Client: How does a small helical binder hold on to a site that mixes greasy side chains, charged ones and polar backbone? My target is an EthD domain-containing protein from Laceyella.

Target sequence: MYKTVGLYKRMDNEDQFYDYYTNVVVPQLLNIPGVLKVEVTRLHSTRASGDSTYFLMGETYFASYESFQRTLTTPEGKAALATALKESAEFLTAYVGQEESFKTNIFTKPHYIK

Starting binder: MSKAEELYEELKKLSKDKIFVVMVLVAVASYAKETGEDDEEIDKKLEAAGKFLKNNGVEEYEELVKRVKGYSAEELEEALELLFEELNK

Predicted structure:
């Protein structure tokens, strides 16, 4: 799968932004033709200092690189971009990438155990 | 050479990550012009896209916003197609 990764910097009123993201941005992302799923992650530091640069990660999944690129040319994709940038553009860092998934087969295939 | 081709020739020298970030600006500008919003609403959308460019390492974001604001809807779509083609390998 191909995906976008959006990272939002720490900000004032993070709970309010999380609610906006999940209730407004996510539905528009899901409305884009070719989007397969959206995942939202609240981020916490693993460091003893307790602070992280980012508090929220949004991931949007596409079947292919071409499907992702076409989102920038469709009305639905353009509208979602404008919504995602409203009020938060200076907090957002974005990446694109190809996802590979690796799973254990020992615990998920009972016939190996049997 | 069209405005879109001139923009493409300058941007194709950038990394693919930066080309993608600039395409976000072009897409937002295209949307703003297609929706028929007034100049104030267009400027707000382009300002937001400019902040995104700045935050993602495009130092020339002010100049790019000004250029893209002057493009027609047709020029913006042509630019998107050229940049889209460049992102393919």
């Amino acid at each position: 799968m191909y995906k976008t990764v959006g990272l939002y910097k720490r900000m004032d009123n993070e709970d309010q932004f999380y609610d906006y993201y999940t209730n407004v941005v996510v539905p528009q992302l899901l409305n884009i033709p070719g989007v397969l799923k959206v995942e939202v992650t609240r981020l916490h530091s693993t460091r003893a200092s307790g602070d992280s640069t980012y508090f929220l990660m949004g991931e949007t999944y596409f079947a292919s690189y071409e499907s992702f690129q076409r989102t920038l040319t469709t009305p639905e994709g353009k509208a979602a971009l404008a919504t995602a940038l409203k009020e938060s553009a200076e907090f957002l860092t974005a990446y694109v990438g190809q996802e590979e998934s690796f799973k254990t087969n020992i615990f998920t295939k009972p016939h190996y155990i049997k | 050479m069209s405005k879109a081709e001139e923009l493409y020739e300058e941007l194709k020298k950038l990394s693919k990550d930066k080309i993608f970030v600039v395409m976000v600006l072009v897409a937002v500008a295209s949307y703003a012009k297609e929706t028929g919003e007034d100049d104030e609403e267009i400027d707000k959308k382009l300002e937001a896209a400019g902040k995104f460019l700045k935050n993602n390492g495009v130092e020339e974001y002010e100049e790019l916003v000004k250029r893209v604001k002057g493009y027609s809807a047709e020029e913006l779509e042509e630019a998107l197609e050229l940049l889209f083609e460049e992102l393919n390998k």

Consultant: It has to fit a surface built from both helices and strands, where covering nonpolar groups pays and stripping water from polar ones costs. Every structure and binding effect we discuss is a computational prediction, with no measurement behind it.

Client: Take the starting binder as the current lead. What does mutating its Lys51 to Asn, in helix 3, do?

Consultant: It is predicted to be harmless, with no real gain, so the lead stays. Lysine only grazes the target's Ala89 and Glu90, while the shorter, neutral asparagine rests against Glu90.

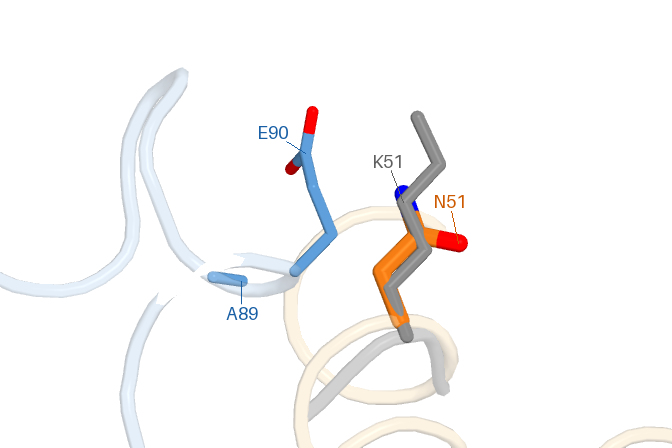
Binder Lys51 to Asn, with the old side chain in gray, the new one in orange, and target Ala89 and Glu90 in blue. Only one of the repeated predictions is pictured each time, with dashes for its possible hydrogen bonds; the description keeps to bonds found in a majority of the models.

Client: And Glu77 to Tyr, in helix 5?

Consultant: The predicted effect is neutral, and Glu77 remains. A salt bridge to target Lys78 gives way to packing against target Thr73, and binder Ser30 stops packing against Lys78. The gain and losses may cancel.

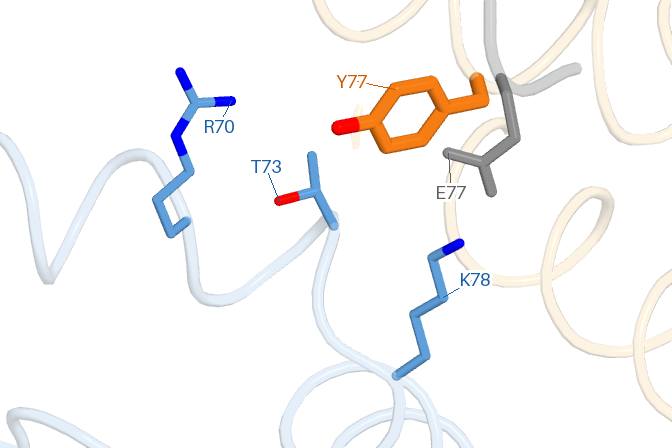
Glu77 to Tyr, beside target Arg70, Thr73 and Lys78.

Client: What about Asn56 to Asp, in helix 3?

Consultant: That is predicted to be harmful and is dropped. Asparagine hydrogen-bonds to the backbone of target Leu92 and Ala94, whereas aspartate finds no lasting contact. Binder Phe52 also loses those residues as contacts shift elsewhere. A likely reason is that a carboxylate cannot donate a hydrogen bond as an amide can.

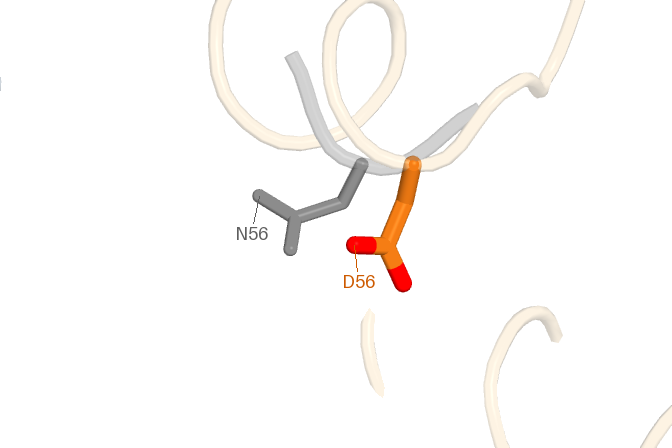
Asn56 to Asp, with the old binder laid onto the new pose and no target residue near enough to draw.

Client: How does Ala48 to Gly fare, in the same helix?

Consultant: It comes out as harmful in the prediction, so alanine stays. Alanine lightly brushes target Leu85 and Ala89, and glycine brushes only Ala89. That small difference explains little, but glycine's flexibility may destabilize the helix.

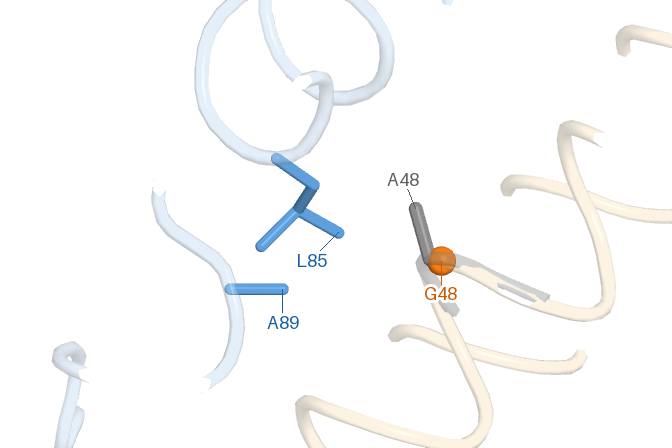
Ala48 to Gly, near target Leu85 and Ala89.

Client: What happens with Phe20 to Ile, in helix 2?

Consultant: This mutation is predicted to be helpful, and the design becomes the current lead. Phenylalanine lies against target Phe68 and Val96, while isoleucine keeps only Phe68. Elsewhere, binder Lys51 gains a salt bridge to target Glu90, and binder Phe84 and Leu87 reach target Glu66 and Gln69, respectively. Removing the bulky ring may let the binder settle differently.

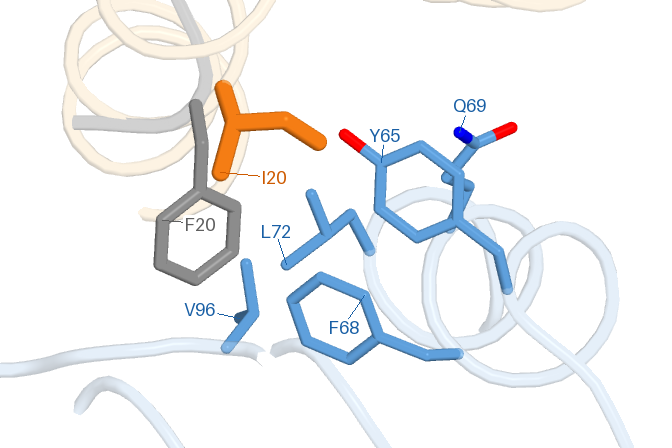
Phe20 to Ile, among target Tyr65, Phe68, Gln69, Leu72 and Val96.

Client: And Met23 to Ala, a turn along that helix?

Consultant: Harmless, by the prediction, though it does not displace the lead. Methionine packs against target Leu72, which alanine hardly reaches. Binder Phe84 picks up Leu72, perhaps compensating, while some other contacts lapse, including that of binder Ile20 with target Phe68.

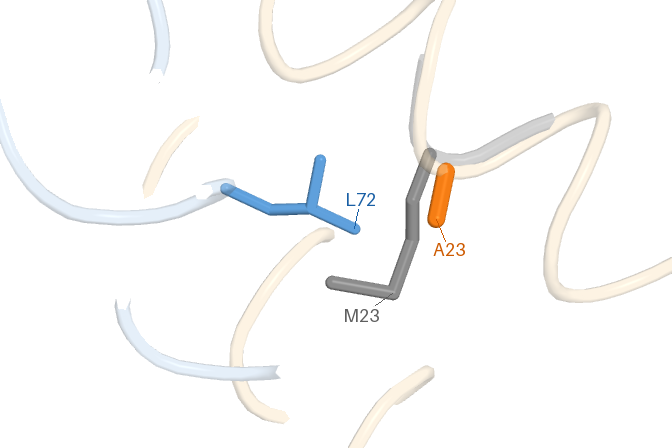
Met23 to Ala, next to target Leu72.

Client: What does Asn55 to Val do, in helix 3?

Consultant: The prediction is that it helps, so Val55 joins Ile20 in the current lead. Asparagine hydrogen-bonds to target Lys9, Thr93 and the backbone of Leu92. Valine gives these up and leans on target Glu90. Those bonds may not repay the cost of taking the amide out of water, and even glutamate offers carbon atoms to pack against.

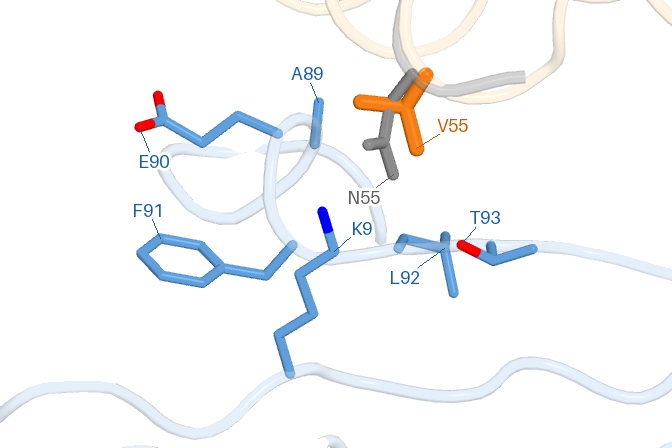
Asn55 to Val, with target Lys9 and the stretch from Ala89 to Thr93.

Client: And next door, Asn56 to Ile?

Consultant: It is predicted to be very harmful, and the lead keeps asparagine. The hydrogen bonds to the backbone of target Leu92 and Ala94 vanish, leaving a faint touch on Ala94, and binder Val55 comes away from target Glu90. A hydrocarbon side chain presumably leaves that backbone without a polar partner.

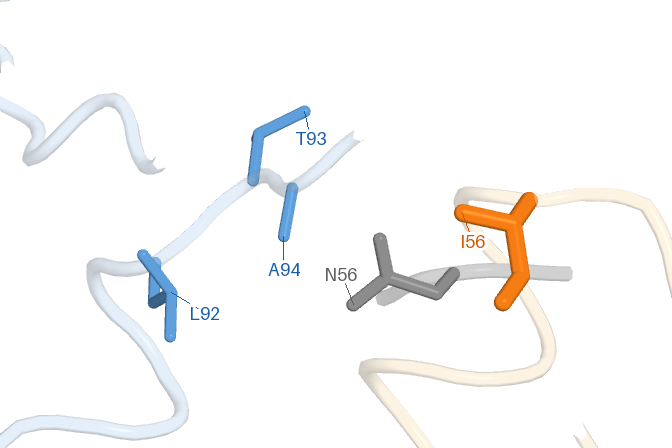
Asn56 to Ile, beside target Leu92, Thr93 and Ala94.

Client: How about Phe84 to Ile, in helix 5?

Consultant: Predicted to be helpful, it is carried forward with Ile20 and Val55. Isoleucine retains the ring's contacts with target Gln69 and Arg70 but lets go of Glu66. Binder Val24, Ala27 and Glu77 now meet target Leu81, Leu72 and Thr73, respectively, while binder Val28 and Ser30 lose some packing. The benefit may lie in this wider adjustment.

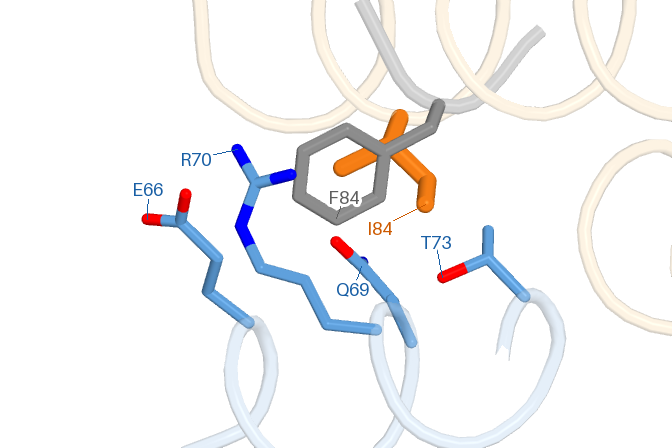
Phe84 to Ile, with target Glu66, Gln69, Arg70 and Thr73.

Client: What comes of Tyr31 to Phe, in helix 2?

Consultant: No appreciable change is predicted, and tyrosine stays. Either ring covers target Lys78, Ala79 and Ala82, which suggests the hydroxyl adds little.

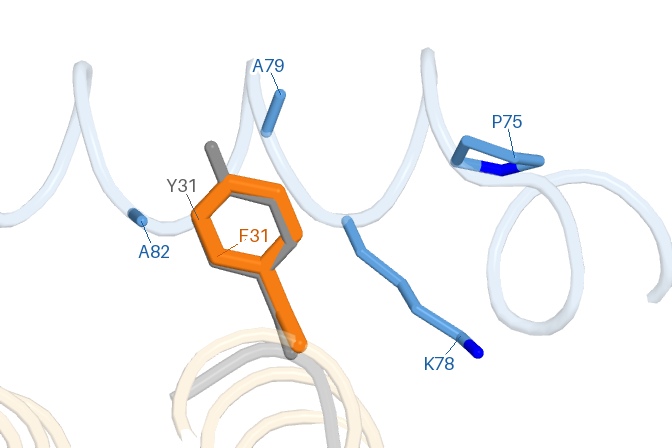
Tyr31 to Phe, near target Pro75, Lys78, Ala79 and Ala82.

Client: What does Lys51 to Asn do in the current lead?

Consultant: Here too it is predicted to be harmless, leaving the lead unchanged. Lysine now packs against target Ala89 and forms a salt bridge with Glu90, whereas asparagine simply touches Glu90. The charge pair seems dispensable, possibly because water competes for both partners.

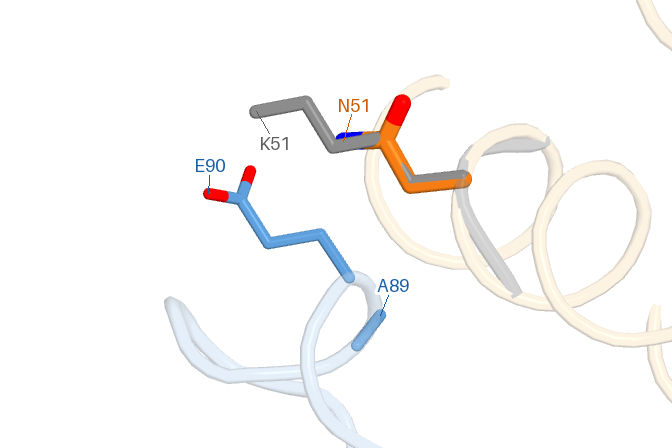
Lys51 to Asn, beside target Ala89 and Glu90.

Client: And Phe52 to Glu, also in helix 3?

Consultant: The prediction marks it as severely harmful, so it is discarded. Phenylalanine sits on a nonpolar patch formed by target Leu85, Leu92 and Ala94, where glutamate makes no stable contact. Among other shifts, binder Val55 loses target Glu90 and binder Asn56 loses its bond to target Leu92. The patch probably offers nothing to offset burying a charge.

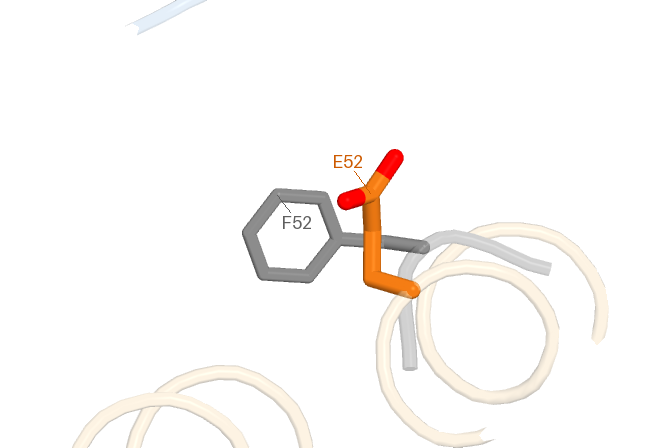
Phe52 to Glu, with the old binder overlaid on the new pose and no target residue close enough to show.

Client: What about Ile20 to Met, in helix 2?

Consultant: That swap is predicted to be neutral, and Ile20 is retained. Both side chains nestle against target Tyr65 and Phe68. Binder Leu80 gains target Leu72 while binder Leu87 loses target Gln69. This spot apparently accepts either a branched or a flexible nonpolar chain.

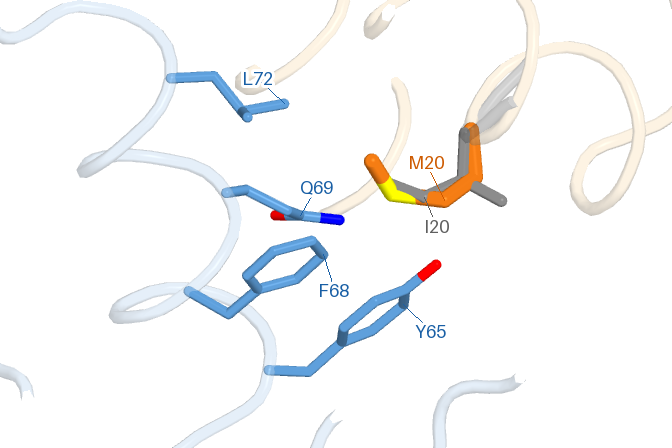
Ile20 to Met, among target Tyr65, Phe68, Gln69 and Leu72.

Client: How does Lys51 to Val turn out?

Consultant: The computed result is harmless, with no change of lead. Valine keeps the contact with target Ala89 and replaces the salt bridge to Glu90 with packing, again suggesting that the positive charge is optional.

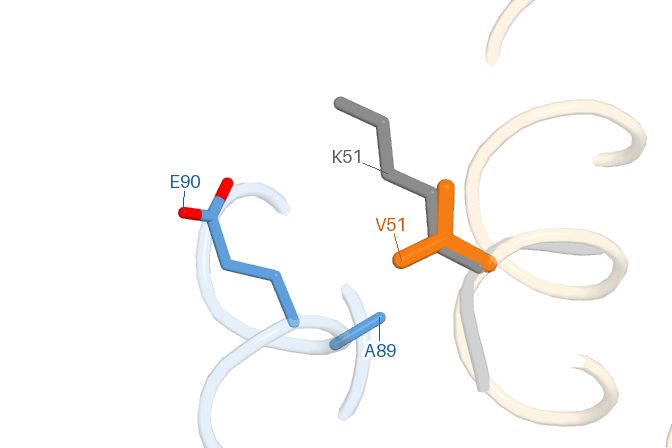
Lys51 to Val, next to target Ala89 and Glu90.

Client: And Ala48 to Glu, in helix 3?

Consultant: It is predicted to be neither helpful nor harmful, so Ala48 stays. In this lead alanine rests on target Leu85. Glutamate instead lies against target Glu87 and Ala89 and hydrogen-bonds to their backbone. Both residues suit a helix better than glycine does, which may matter more than their particular contacts.

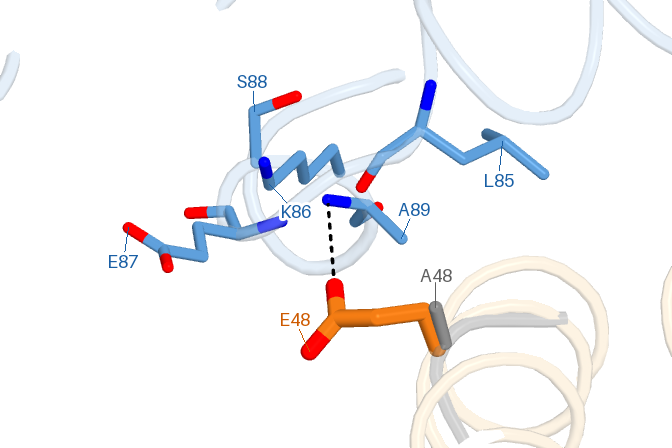
Ala48 to Glu, along target Leu85, Lys86, Glu87, Ser88 and Ala89.

Client: What is the effect of Asn56 to Gln?

Consultant: This mutation is predicted to be harmless, though it is not adopted. Glutamine loses the backbone bond to target Leu92 but keeps the one to Ala94 and packs against that residue. An amide on a longer arm appears able to do much the same job.

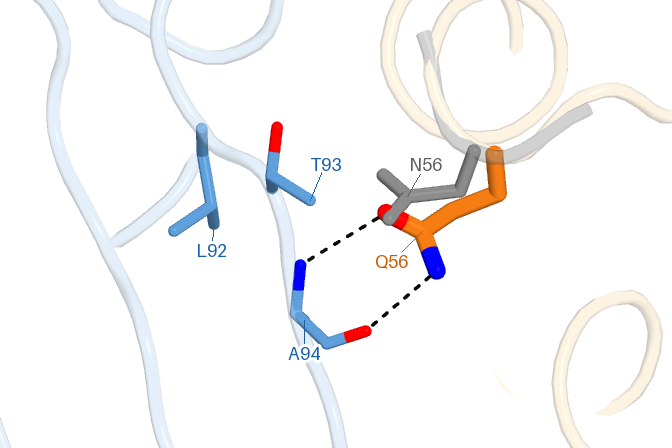
Asn56 to Gln, beside target Leu92, Thr93 and Ala94.

Client: And Asn56 to Trp?

Consultant: A strongly harmful effect is predicted, and the lead stands. Tryptophan lies against target Ala94 and Tyr95 but forfeits the backbone bonds to Leu92 and Ala94. Its large surface seems no substitute for a well-placed amide, even with binder Leu80 now reaching target Leu72.

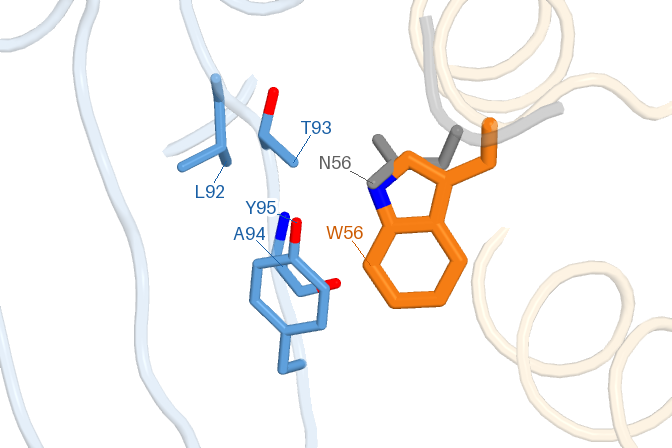
Asn56 to Trp, with target Leu92, Thr93, Ala94 and Tyr95.

Client: Which design is best overall?

Consultant: The one combining Phe20 to Ile, Asn55 to Val and Phe84 to Ile. It is predicted to be far better than the start, and its interface is modelled with confidence.

Final binder: MSKAEELYEELKKLSKDKIIVVMVLVAVASYAKETGEDDEEIDKKLEAAGKFLKVNGVEEYEELVKRVKGYSAEELEEALELLIEELNK

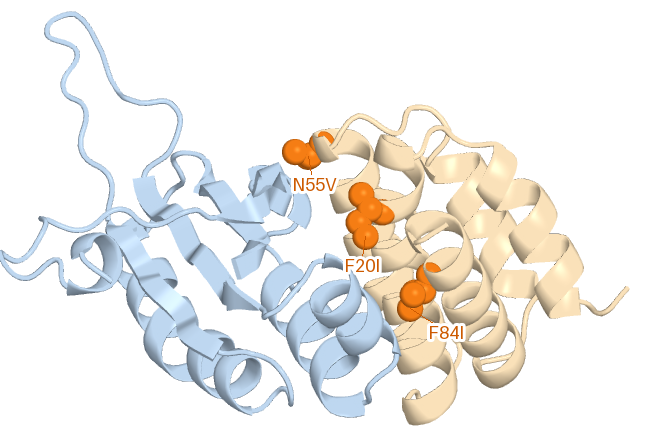
The whole final complex, with the target in pale blue, the binder in pale orange, and its changed side chains Ile20, Val55 and Ile84 as orange spheres.

Client: So what does this target want from a binder?

Consultant: The predictions favor a nonpolar anchor beside a polar one on helix 3. Binder Phe52 covers target Leu85, Leu92 and Ala94, although only glutamate is compared with it, so the need for a ring remains open. Binder position 56 does best with an amide, asparagine or glutamine, bonded to the target's strand backbone.

Around these, they favor moderately sized nonpolar side chains: isoleucine or methionine at binder position 20 against target Tyr65 and Phe68, valine at 55 against target Glu90, and isoleucine at 84 against target Gln69 and Arg70. Either tyrosine or phenylalanine serves at binder position 31, and positions 23, 51 and 77 tolerate the mutations discussed.

In the binder, the predictions argue against glutamate at 52, glycine at 48, and aspartate, isoleucine or tryptophan at 56. They also suggest judging each hydrogen bond in its own setting, since trading asparagine for a branched hydrocarbon is predicted to be helpful at 55 and very harmful just one residue along.